# A nanobody against a bacterial family 2 glycosyltransferase

An aspartate, on a loop just before a strand, marks the site where this nanobody meets its target, a bacterial glycosyltransferase family 2 protein. All structures and binding outcomes here come from prediction, and none from measurement.

Target sequence: MTAPSSSPPDTSLSAIVLVKNEAHQIRPCLETVGFADEVIVVDTGSTDDTVAQAQACGARVIETEWRGYSESKEIGCKTATCGWILWIDADERVTPALREEILAALRRTDTAGFYIPRKAIFLGRWIAHCGWYPDDVLRLFRREAGRFSDVLVHERVLVDGPVASLTSPLIHHTDPSLEHYLTKFNRYTSLAADQLYRSGRRFRLTDLLVRPIFAFFKMYVLKRGFLDGLPGLILCGLSASYVFAKYAKLWHRWQNPEDLPQDLHR

Starting nanobody: DVQLVESGGGVVQPGGSLRLSCVASGYTGSFGIMGWYRQAPGKEREKVAHIMSSGYKNYADSAKGRFTISRDESKNTVYLQMNSLRPEDTAAYYCRANALSVPSPYWGQGTLVTVSS

Numbering runs sequentially along each chain, not by an antibody scheme. The aspartate is target Asp37, which starts in a salt bridge with binder Lys47. Mutations are always in the binder, and each variant is built on and compared with the current lead, the best design so far.

## CDR1 and CDR2 near the target's acidic residues

Ile33Lys replaces a CDR1 side chain that rests against target Glu38. Upon this mutation, the complex is predicted to form far less readily. No reliable pose emerges. Despite the nearby acids, there may be too little room or water here for a long, charged side chain.

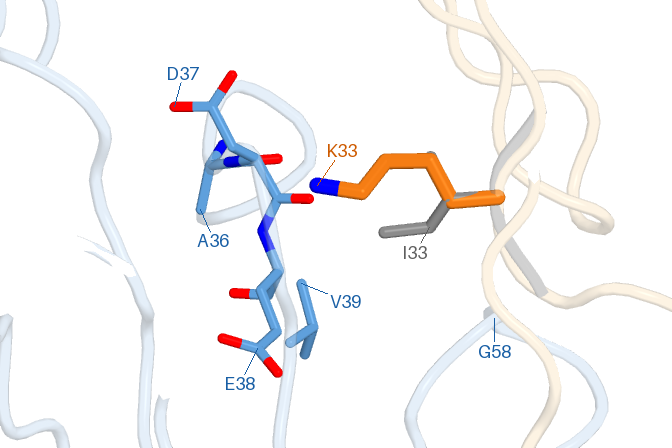
Ile33Lys laid onto the earlier pose, with the old side chain gray, the new one orange, and target residues including Asp37 and Glu38 blue. Dashes in these pictures mark polar contacts in a single prediction; the text counts only contacts that most of the models share.

Tyr56Leu changes a CDR2 ring that lies against target Gly34. In the model, it renders the binder stickier and becomes the current lead. The leucine contacts target Glu31 instead, and a less bulky side chain may sit more easily beside this helix.

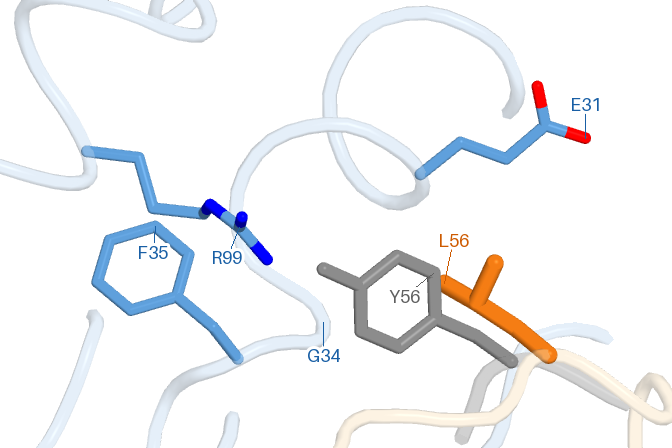
Tyr56Leu with target Glu31, Gly34, Phe35 and Arg99.

## CDR3 toward target Thr81

Ser104Tyr enlarges a residue that only grazes target Glu38, Arg60 and Thr81. Taken on its own, it appears binding-neutral in the prediction and is not kept. The tyrosine finds no lasting partner. Hydrogen bonds appear from binder Asn98 to the target Asp37 backbone and from the binder Val102 backbone to target Arg60, without net benefit.

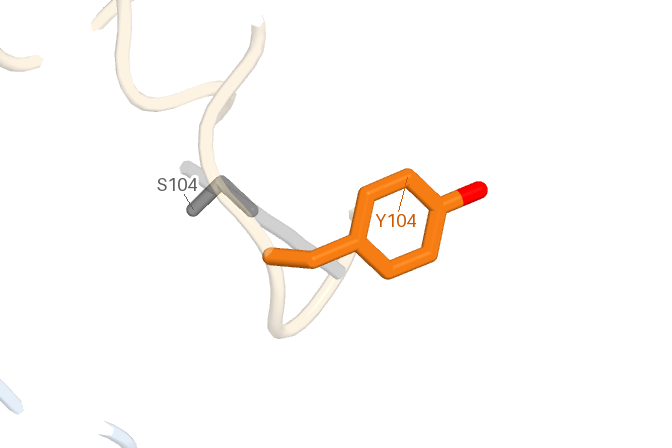
Ser104Tyr, with no target residue close enough to draw.

Ile33Val and Pro105Leu come together, changing residues that contact target Glu38 and Thr81, respectively. Introducing the pair is expected to lower binding sharply. The binder has no dependable pose. A smaller CDR1 side chain or a less rigid CDR3 could be responsible, but this variant cannot separate them.

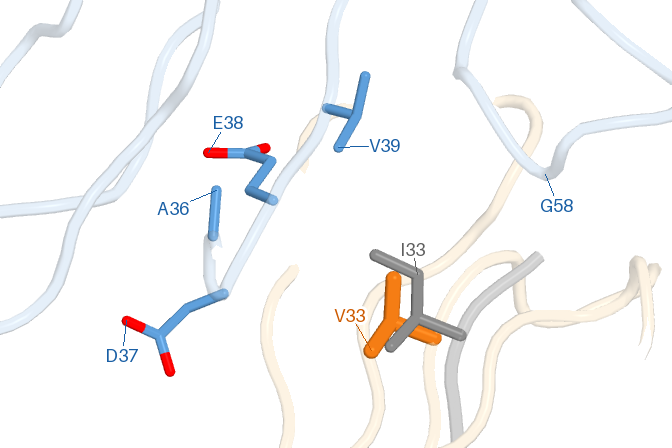
Ile33Val with target Ala36, Asp37, Glu38, Val39 and Gly58.

## CDR2 and CDR3 along the target's helices and loops

Asn58Tyr alters a CDR2 residue that touches target Phe35. The variant is predicted to bind more avidly and takes over as the current lead. The tyrosine covers target Gly34 and Phe35 and hydrogen-bonds to the Glu31 backbone. Its broad ring probably suits the flat surface that glycine leaves exposed.

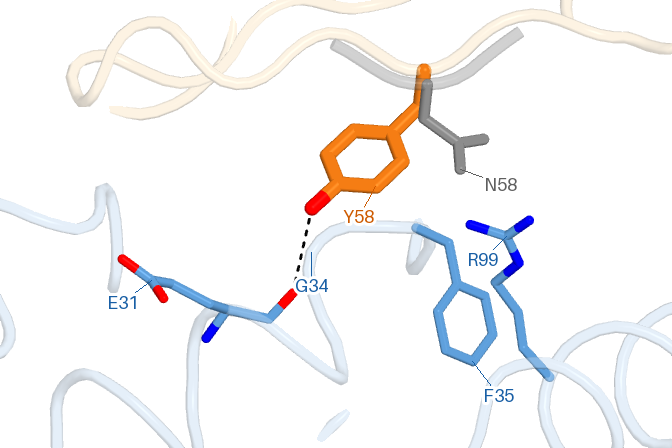
Asn58Tyr with target Glu31, Gly34, Phe35 and Arg99.

Arg96Pro and Leu100Glu change CDR3, where the arginine hydrogen-bonds to the target Asp37 backbone and the leucine lies against target Gly58. Binding drops steeply, per the model. No credible pose remains. Proline removes a hydrogen-bond donor and constrains the backbone, while glutamate puts charge into a nonpolar contact, so either could be at fault.

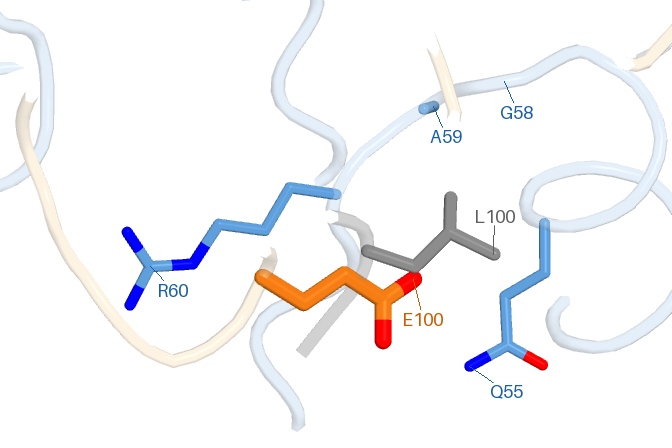
Leu100Glu laid onto the earlier pose, with target Gln55, Gly58, Ala59 and Arg60.

Ser53Val and Val102Glu replace a serine bonded to the target Gly58 backbone and a valine that now only brushes target Arg60. Upon these mutations, the complex is predicted to form more readily, and both enter the current lead. Val53 rests on target Ala56, the Glu102 backbone bonds to target Arg60, and binder Leu100 gains a backbone-to-backbone hydrogen bond with target Val61.

Binder Ser54 leaves target Cys57, binder Tyr58 loses its hydrogen bond, and an unfavorable approach between binder Asp61 and target Glu100 disappears. The gain may reflect better seating of both loops, and neither mutation can be credited alone.

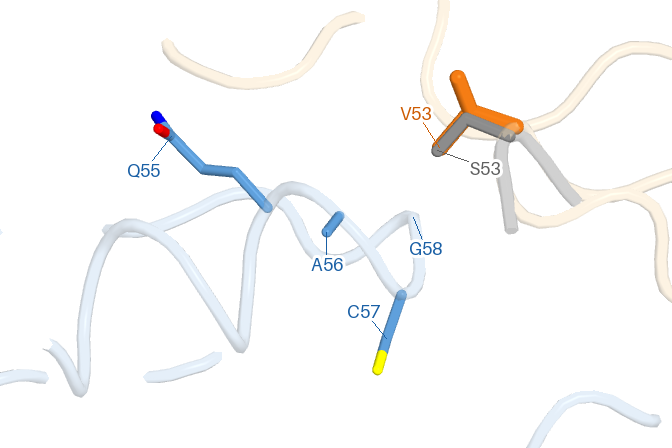
Ser53Val with target Gln55, Ala56, Cys57 and Gly58.

## Binder position 100 at the strand edge

Leu100Ile reshapes the residue that contacts target Gln55 and Gly58 and pairs its backbone with target Val61. In the model, it renders the binder no more or less sticky, so leucine stays. Isoleucine keeps the Gln55 contact and the backbone bond, suggesting that touching Gly58 is dispensable.

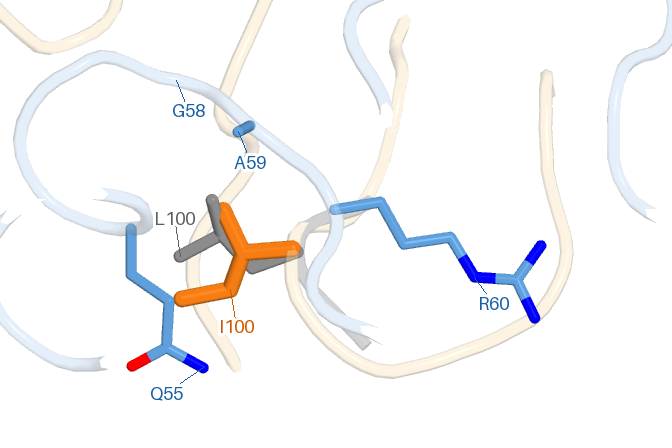
Leu100Ile with target Gln55, Gly58, Ala59 and Arg60.

Leu100Tyr puts a ring in place of that same leucine. Taken on its own, it is predicted to disfavor binding strongly. The tyrosine touches target Gln55 and Ala59 and bonds to the Gln55 backbone, but the pairing with target Val61 is gone, and binder Val53 leaves target Ala56. The ring probably pushes the loop away from the strand.

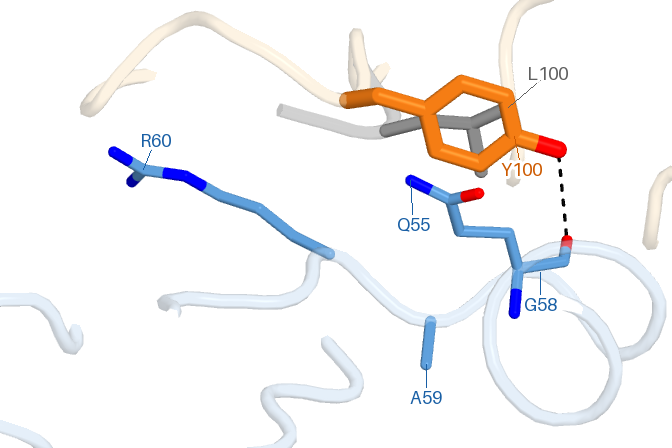
Leu100Tyr with target Gln55, Gly58, Ala59 and Arg60.

Tyr58Val and Leu100Trp change both the ring over target Gly34 and Phe35 and the leucine beside target Gln55 and Gly58. Introducing them is expected to lower binding greatly. The model settles on no convincing pose. Lost coverage at one position and crowding at the other are both plausible, and their shares are unknown.

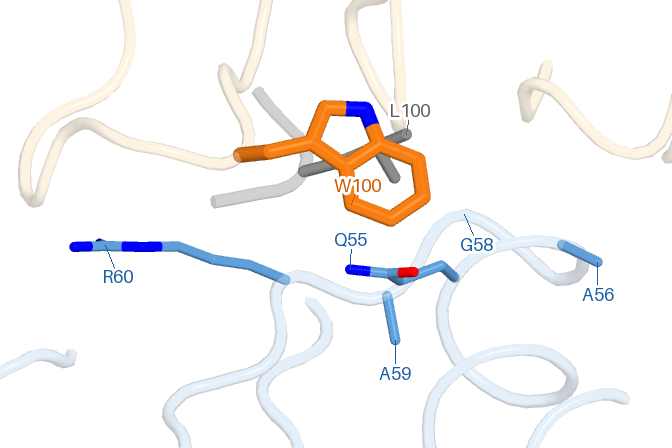
Leu100Trp with target Gln55, Ala56, Gly58, Ala59 and Arg60.

## Light contacts and the CDR3 loop

Ile33Val, now alone, shortens a side chain that in the current lead lightly touches target Ala36 through Val39 and Gly58. The variant is predicted to bind less avidly and is dropped. Valine only grazes Gly58, so isoleucine's extra carbon probably fills useful space.

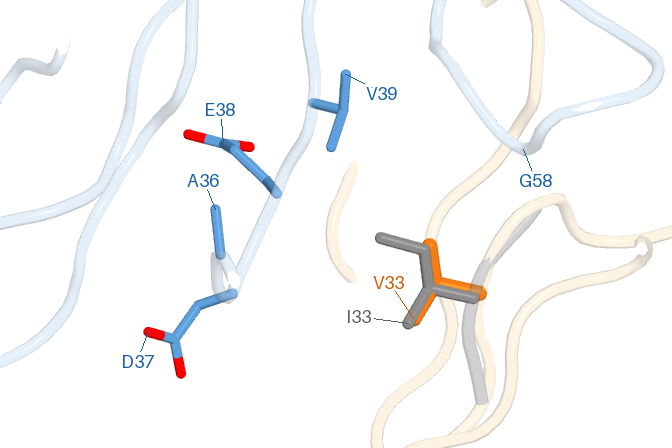
Ile33Val with target Ala36, Asp37, Glu38, Val39 and Gly58.

Leu56Glu puts an acid where leucine rests on target Glu31. Binding holds steady, per the model, and leucine is retained. The glutamate makes no persistent contact and may turn toward solvent. This suggests that the earlier gain here owed more to removing tyrosine than to leucine's contact.

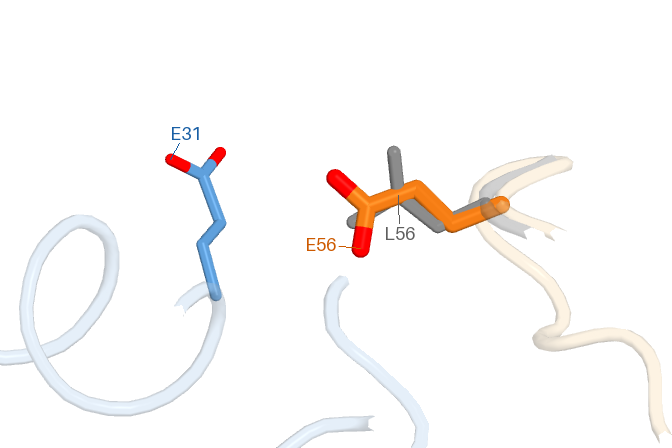
Leu56Glu with target Glu31.

Ser104Pro stiffens the position that skims target Glu38, Arg60 and Thr81. The complex is predicted to form about as readily, and serine stays. Proline still brushes Arg60 and Thr81. Binder Tyr37 reaches target Pro9, and binder Asn98 and Leu100 gain hydrogen bonds with target Asp37 and Gln55, respectively. These additions bring no evident benefit.

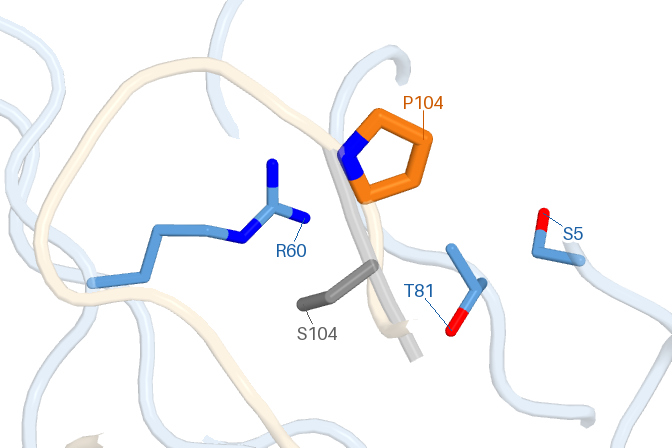
Ser104Pro with target Ser5, Arg60 and Thr81.

Leu100Val trims the leucine that touches target Gln55 and Gly58 and bonds to target Val61. It leaves the modelled binder about as sticky and is not adopted. Valine preserves the Gln55 contact and the backbone bond, while binder Pro103 comes to rest on target Arg60. A compact aliphatic side chain seems sufficient.

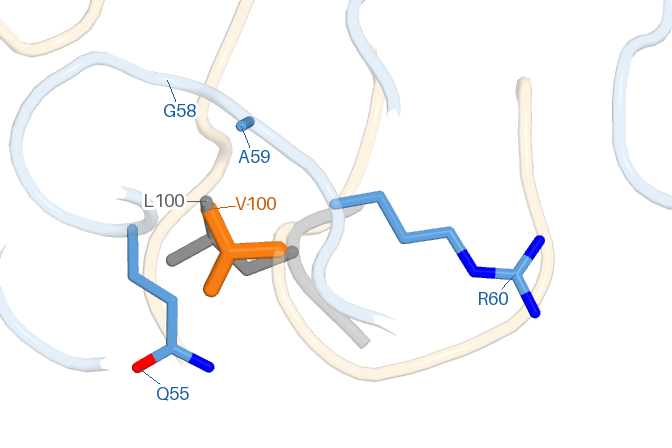
Leu100Val with target Gln55, Gly58, Ala59 and Arg60.

Tyr106Ser removes a CDR3 ring that has no regular contact with the target. Taken on its own, it appears to disfavor binding in the prediction and is rejected. Serine finds no partner either. Binder Asn98 gains a bond to the target Asp37 backbone, but binder Leu100 loses its pairing with target Val61. The tyrosine may support the loop's shape from within.

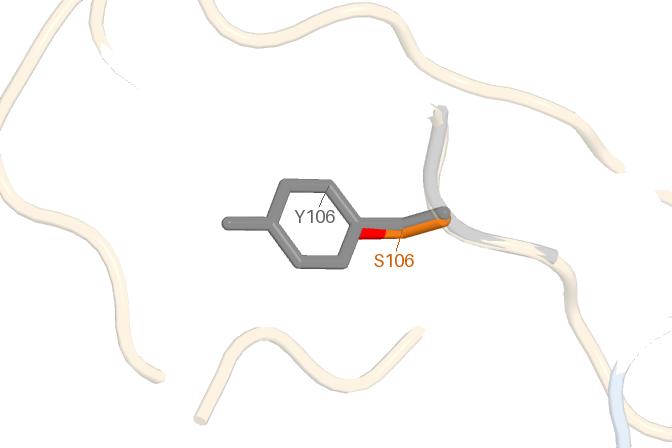
Tyr106Ser, with no target residue close enough to draw.

## The whole interface

The best design carries Ser53Val, Tyr56Leu, Asn58Tyr and Val102Glu. It is predicted to bind far better than the starting nanobody, with a confidently modelled interface.

Final nanobody: DVQLVESGGGVVQPGGSLRLSCVASGYTGSFGIMGWYRQAPGKEREKVAHIMVSGLKYYADSAKGRFTISRDESKNTVYLQMNSLRPEDTAAYYCRANALSEPSPYWGQGTLVTVSS

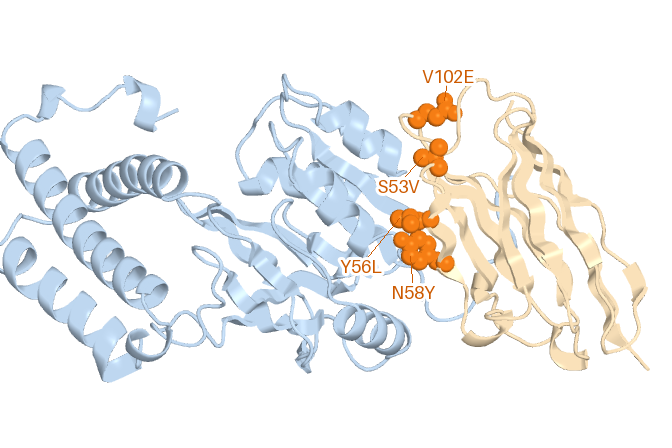
The final complex, with the target pale blue, the binder pale orange and the side chains that differ from the start as orange spheres.

## What this target wants

The predictions favor a binder that surrounds target Asp37 with polar partners, here salt bridges from Lys47 and Arg96 and a hydrogen bond from Tyr37. Target Gly34 and Phe35 take broad side chains, notably binder Tyr58 alongside His50 and Met52. Framework residues also cover the target's N-terminal stretch, though no variant tests them.

At the strand edge, the predictions favor backbone pairing with target Val61, supported by leucine, isoleucine or valine at binder position 100. Binder Val53 and Glu102 help as a pair. Position 33 does best with isoleucine, and Tyr106 is worth keeping despite its lack of steady target contact. Position 104 is tolerant, and position 56 accepts leucine or glutamate.

The substitutions to avoid, by these predictions, are lysine or valine at binder position 33, tyrosine at 100 and serine at 106. Pro105Leu, Arg96Pro, Tyr58Val, Leu100Glu and Leu100Trp are suspect, but each fares poorly only as part of a pair and is never tested alone.